# Reshaping a minibinder for ribonuclease P and MRP subunit p25

The target was subunit p25 of ribonuclease P and MRP from jawed vertebrates, possibly a single domain of it: MENFRKVKTSEEESPLPFSGLPPNVVEMKVKEGSKIRNLMGFAMGRMALGETRQIVFSGCGRAVTKTITCVEIMKRKLGGLHQLTKVRYKTLKEVWEDKDPRQEGHVEHLTVHKNVPSICILLSKDPLDPNQMGYQPPEPPETLRTLRRSRRTWGPRWAMDMDNVFLLTHTVLRNLKP

The starting design was a 77-residue minibinder: EEMSDKEVIKQIKKMVKPAFKVVKEKYGFNSPKAEKSILKSLIITYYQMKKEDIPMDLLLFIIKQHLLVKIFLILQQ

Structure prediction before any mutation:
Amino acid sequence: MENFRKVKTSEEESPLPFSGLPPNVVEMKVKEGSKIRNLMGFAMGRMALGETRQIVFSGCGRAVTKTITCVEIMKRKLGGLHQLTKVRYKTLKEVWEDKDPRQEGHVEHLTVHKNVPSICILLSKDPLDPNQMGYQPPEPPETLRTLRRSRRTWGPRWAMDMDNVFLLTHTVLRNLKP
Amino acid sequence: EEMSDKEVIKQIKKMVKPAFKVVKEKYGFNSPKAEKSILKSLIITYYQMKKEDIPMDLLLFIIKQHLLVKIFLILQQ
């Protein structure tokens, strides 16, 4: 693609992969160019309303990192949030344009399809099914400190997979705090 | 007070190894190549987050979530 530049990227709309959502659930569609501060301002404003019990963050490709970042910031600021994470591959359609403008009025386009990771993260003030893969319980008040064994309050699959990673992460975070 | 890059990378390595031990034991997936690839990806993500001025006290929580996402994608193969 040295002689082409990307001019359009699009994806097909698909339903959120969560059951039982209210029809007007807030969905934060995170893009690579989104500003985290703006996303958090909007999301916090909406979740400040007592009747707003749930919010969804979604992103794909290069936006996956920013989506995760937003969710972790929100969990820290609000507290008490249950989380359910779903990931899949999604097909993106990219339209590329010839860099060489030597042909006046004639621009060639190339359409490319590629599979990229896609993430949807549900945050809920109300309990979620802890046995679903991707469930994370609310963070403890002392961040991720787990002086007691917390795997028994999580789904077996999730809890067992994360016990060692959770403990290691907690130890590092204690050393990072002022 | 703040961890150096070398110390953070060491902690990322300490996250990845036990996670893959659990993945191998629970799901039968054993790929040293995938483990190394994920470690490199997490280190790259760490430097990107430093560039974006993400608070250090959130940094390893975010890295942990990236590790979980990478594992979920592997398990869907």

The site combined a target helix spanning V64 to R76, strands carrying V87, Y89 and I119, polar loop residues Q136 and E139, and a stretch rich in hydrophobic side chains from W154 to L176. All structures and outcomes here were computed, not measured.

## Step 1: E to Y at position 52, I to L at 54, D to E at 57, H to F at 66

These replacements were predicted to weaken binding. They spanned the binder's second helix, a loop and its third helix. Neither this variant nor the start could be placed reliably on the target.

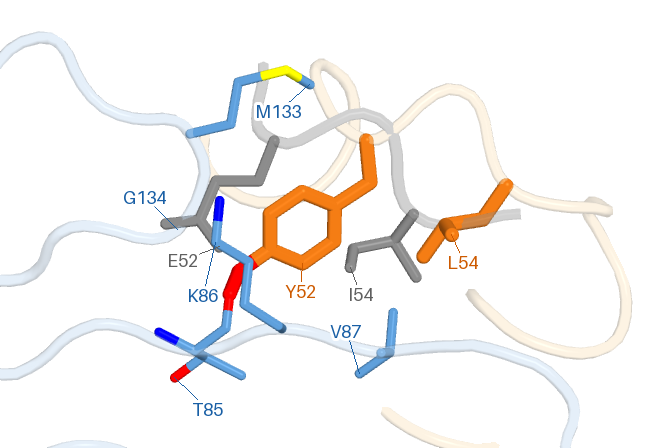
E to Y at 52 and I to L at 54 near target T85 and V87, with old side chains gray, new ones orange and target residues blue. Throughout, dashed lines are the polar contacts of just the one model drawn; the description keeps to bonds found in a majority of the models.

## Step 2: L to V at position 73

Shortening this third-helix side chain gave weaker predicted binding, with no trustworthy contacts to explain why.

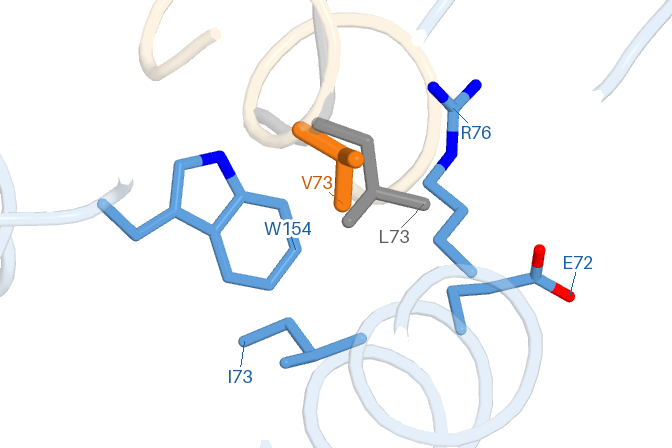
L to V at 73, near target I73 and W154.

## Step 3: D to Y at position 57, Q to H at 65, L to Y at 68, Q to M at 76

With a more aromatic third helix, the binder was predicted to bind more weakly. Its placement stayed uncertain.

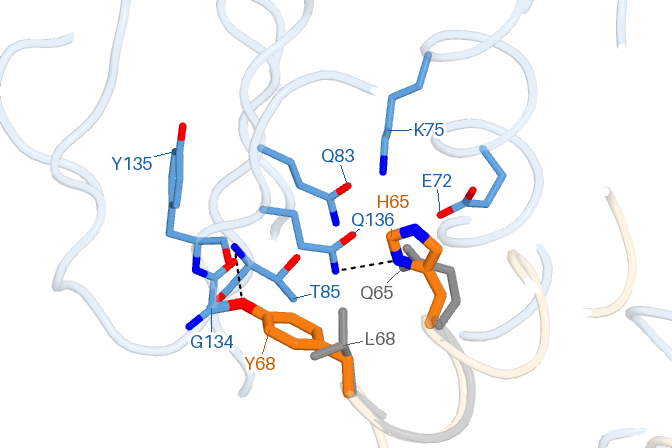
Q to H at 65 and L to Y at 68, near target E72 and Q136.

## Step 4: L to F at position 67

This third-helix ring also weakened predicted binding without settling the pose, so the start remained the best design so far.

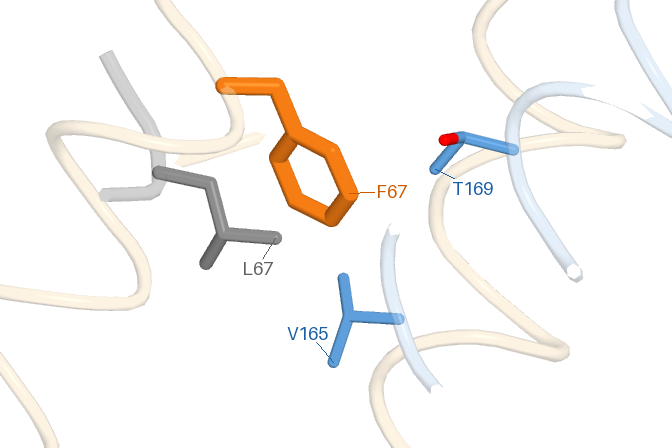
L to F at 67, near target V165 and T169.

## Step 5: F to K at position 61

This variant was predicted to bind far more tightly and was carried forward. A defined pose emerged, with K61 on the binder's third helix forming a salt bridge to target E139. Trading an oily ring for a complementary charge probably helped fix the binder's orientation.

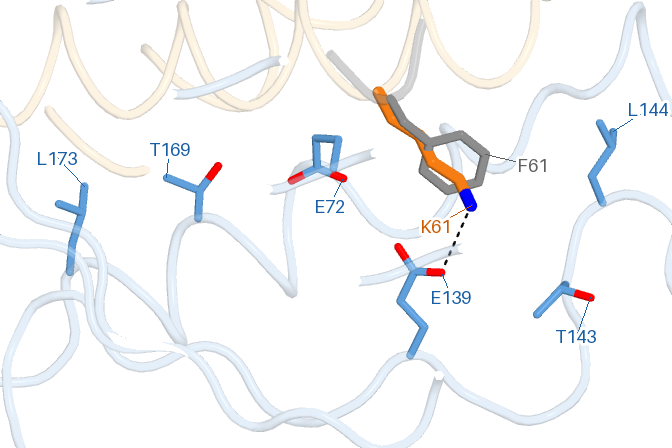
F to K at 61, near target E72 and E139.

## Step 6: E to K at position 1, P to E at 18, A to P at 19, L to R at 68

Predicted binding became much weaker. Binder L68 had rested against target L168, T169 and V172, whereas arginine hydrogen-bonded to Q136. Position 18 lost target F166, and the new proline may have strained the first helix.

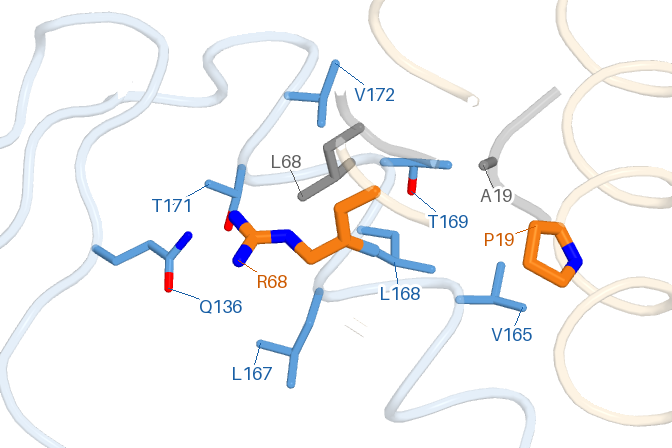
L to R at 68 and A to P at 19, near target Q136 and T169.

## Step 7: K to H at position 21, L to M at 60, V to I at 69, Q to G at 76

Predicted binding was about the same, and the set was not kept. Binder I69 reached beyond target V87 to I68 and I119, while glycine gave up a hydrogen bond to V87's backbone. Gain and loss may have cancelled.

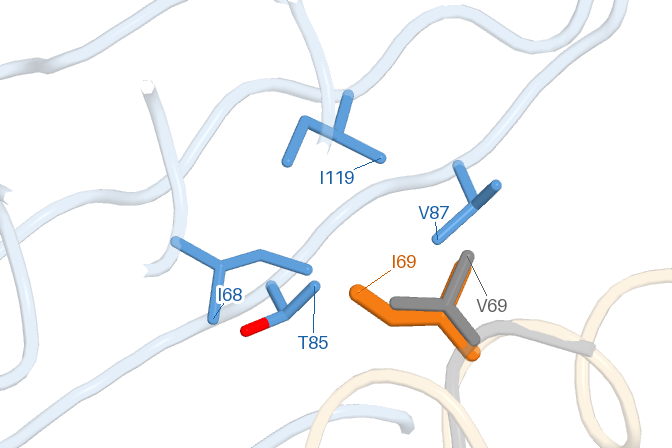
V to I at 69, near target I68, V87 and I119.

## Step 8: M to I at position 15, P to Y at 18, V to S at 22, Q to T at 65

This design was predicted to bind far more weakly. In a shifted pose, the small first-helix serine kept target F166 but lost T169 and H170. Threonine, shorter than glutamine, no longer reached target E72 or Q136.

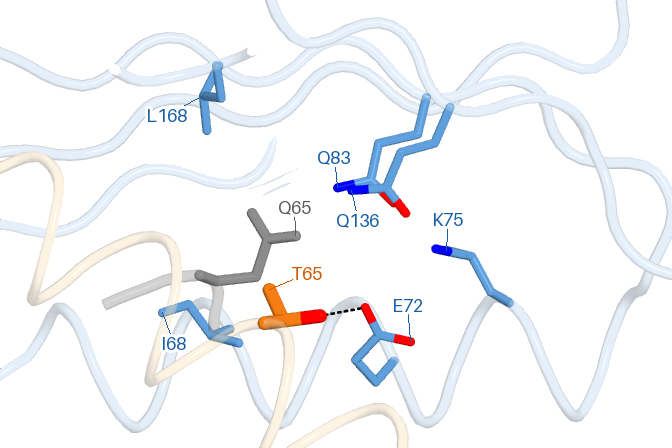
Q to T at 65, near target I68, E72 and Q136.

## Step 9: Q to K at position 65, L to K at 68

The two lysines sharply weakened predicted binding. Binder K65 gained a salt bridge to target E72, but K68 placed a charge beside hydrophobic target L168 and V172. The binder moved, and its first helix lost contacts with target V165, T169 and H170.

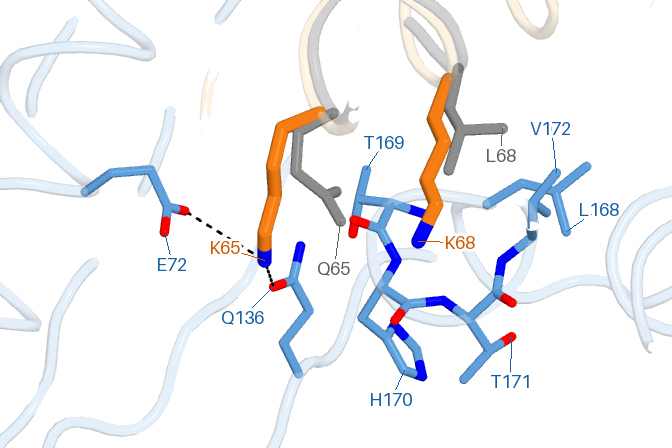
Q to K at 65 and L to K at 68, near target E72 and L168.

## Step 10: L to K at position 68, F to Q at 72

Modelled binding weakened. The binder's third-helix F72 had covered a broad target patch including V87, M133, V172 and L173, of which glutamine retained only V87. Lysine left leucine's partners for target V165.

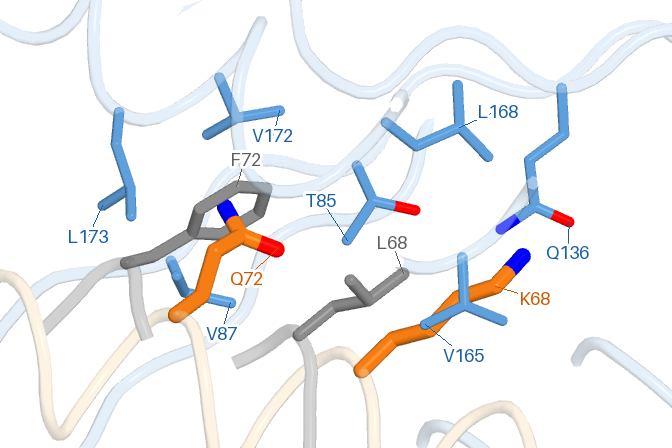
F to Q at 72 and L to K at 68, near target V87 and V165.

## Step 11: Q to K at position 65, F to Q at 72

This pair left predicted binding essentially unchanged and was set aside. Most of the ring's contacts vanished again, but a shift brought binder E52 against target I36 and binder L58 against target I73, perhaps compensating.

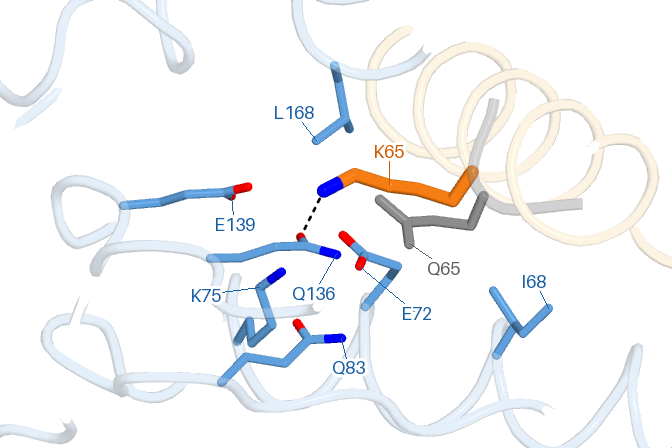
Q to K at 65, near target E72, K75 and Q136.

## Step 12: E to R at position 1, M to A at 3, D to R at 57, L to S at 68

The prediction was much weaker binding. Reversing the charge at third-helix position 57 removed a salt bridge to target R76, and alanine lost target W158. Serine exchanged leucine's hydrophobic contacts for hydrogen bonds to target V165 and T169.

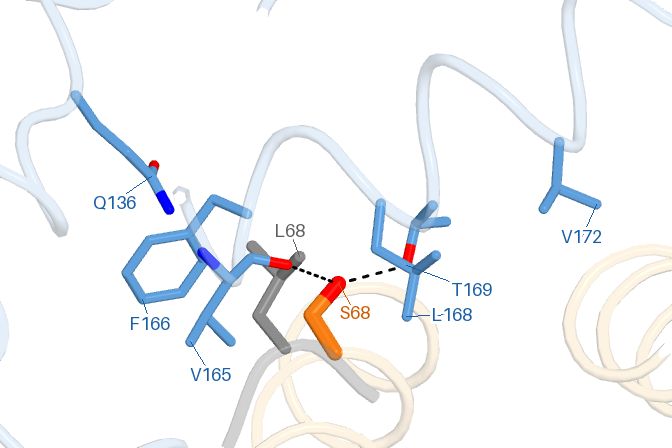
L to S at 68, near target V165 and T169.

## Step 13: Q to K at position 65, H to Q at 66

This variant was predicted to bind more tightly than the step 5 design and became the best design so far. Binder K65 kept the hydrogen bond to target Q136 and added salt bridges to E72 and E139, despite the target's nearby K75. Binder Q66 hydrogen-bonded to target T69 and the backbone of T65, where histidine had bonded only to T65. Either replacement, or the accompanying shift, could have helped.

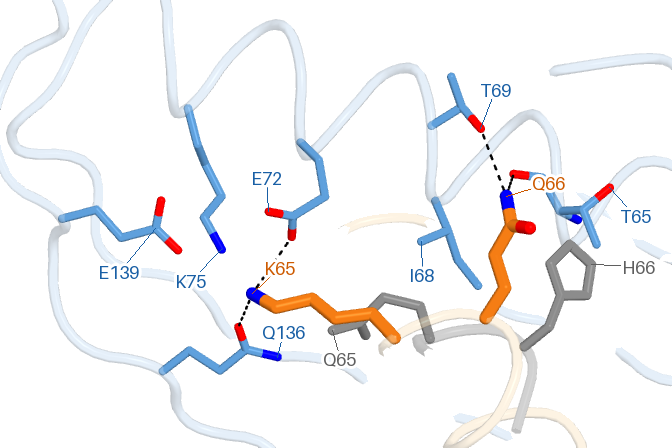
Q to K at 65 and H to Q at 66, near target T69, E72 and E139.

## Step 14: M to N at position 15, D to N at 57

Predicted binding fell steeply. At position 57, the salt bridge to target R76 became a hydrogen bond, while position 15 moved from target V165 to W154. Losing the charge, the hydrophobic methionine or both was plausibly costly.

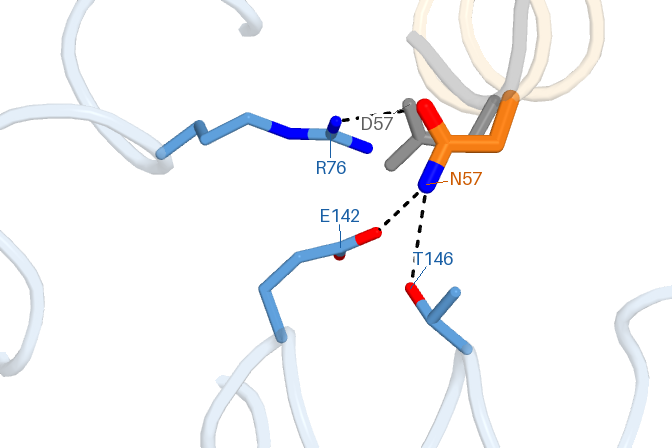
D to N at 57, near target R76.

## Step 15: P to T at position 55, Q to D at 66, L to I at 67, L to F at 75

Together these were predicted to make binding far weaker. The shorter aspartate lost the hydrogen bond to target T69, and phenylalanine kept target L173 but not L176. These modest changes did not fully explain so large a drop.

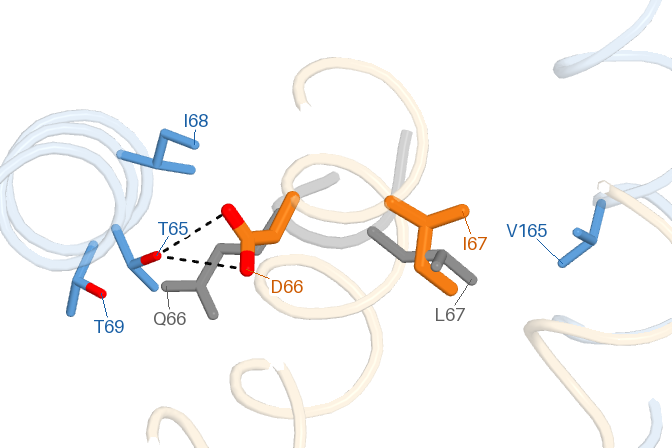
Q to D at 66 and L to I at 67, near target T65 and T69.

## Step 16: L to K at position 68, K to L at 70, F to Q at 72, Q to M at 76

The binder was now predicted to bind more tightly, and all four replacements were kept. Binder L70 settled against target T65, and binder M76 against target V87 and V172, where their predecessors had made only glancing contact. Lysine moved to target N164 and V165, glutamine met V87 and V172, and the shifted binder gathered around target W154.

The same replacements at 68 and 72 had hurt in step 10, suggesting that their effect depended on the surrounding residues.

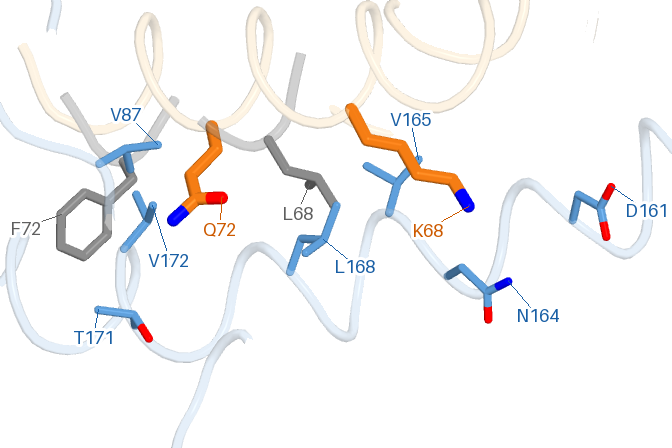
F to Q at 72 and L to K at 68, near target V87, N164 and V172.

## Step 17: P to E at position 18, K to E at 65

Predicted binding hardly changed, and neither replacement was kept. Position 18 stayed against target W158. Binder E65 lost lysine's salt bridges and faced a like charge in target E72, possibly offset by a new bridge from binder D57 to target R149.

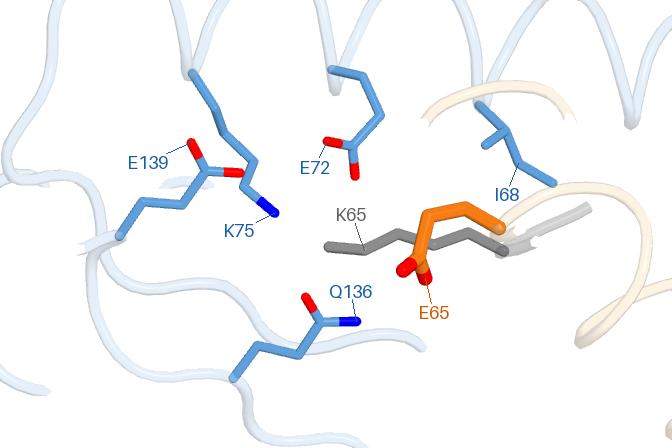
K to E at 65, near target E72 and E139.

## Step 18: Q to F at position 11, M to R at 76

With similar predicted binding, this variant did not displace the best design so far. The first-helix phenylalanine touched target V165 instead of W154, and arginine held target V87 but lost V172.

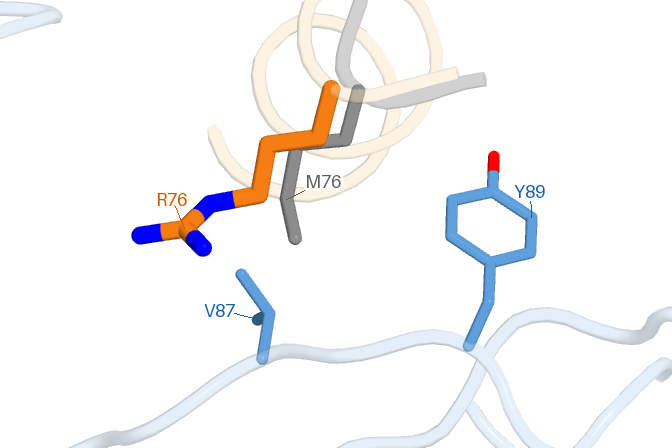
M to R at 76, near target V87 and Y89.

## The final design

The overall best came from step 16, retained the replacements from steps 5 and 13, and was predicted to bind far more tightly than the start: EEMSDKEVIKQIKKMVKPAFKVVKEKYGFNSPKAEKSILKSLIITYYQMKKEDIPMDLLLKIIKKQLKVLIQLILMQ

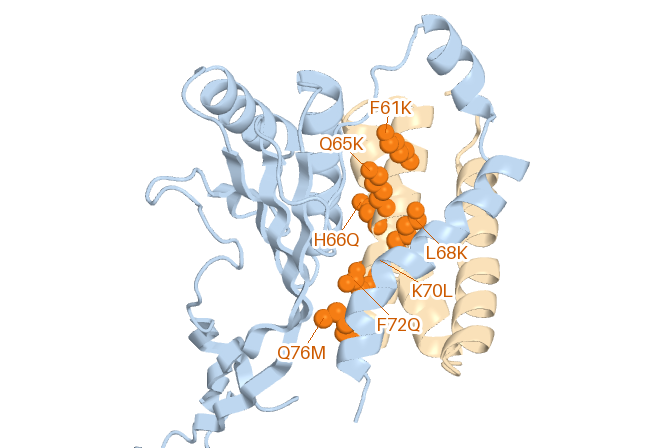
The final complex, with the target pale blue, the binder pale orange and side chains that differ from the start as orange spheres.

## What this target wants

The predictions favored a binder whose third helix matched the target's charges: lysine at 61 for target E139, the only gain traced to one replacement, and aspartate at 57 for target R76. Lysine at 65 and hydrogen-bonding glutamine at 66 helped as a pair, although 65 tolerated a charge reversal in one combination.

They also favored hydrophobic side chains at binder positions 69, 70, 73 and 76, covering target T65, I68, V87, Y89 and V172, with binder M15 and L60 against target W154.

Designs that removed the binder's acid at 57 or methionine at 15 fared poorly, though other replacements always came along. Polar residues at 68 called for similar caution: they accompanied weaker predicted binding except in the design that also had hydrophobic side chains at 70 and 76.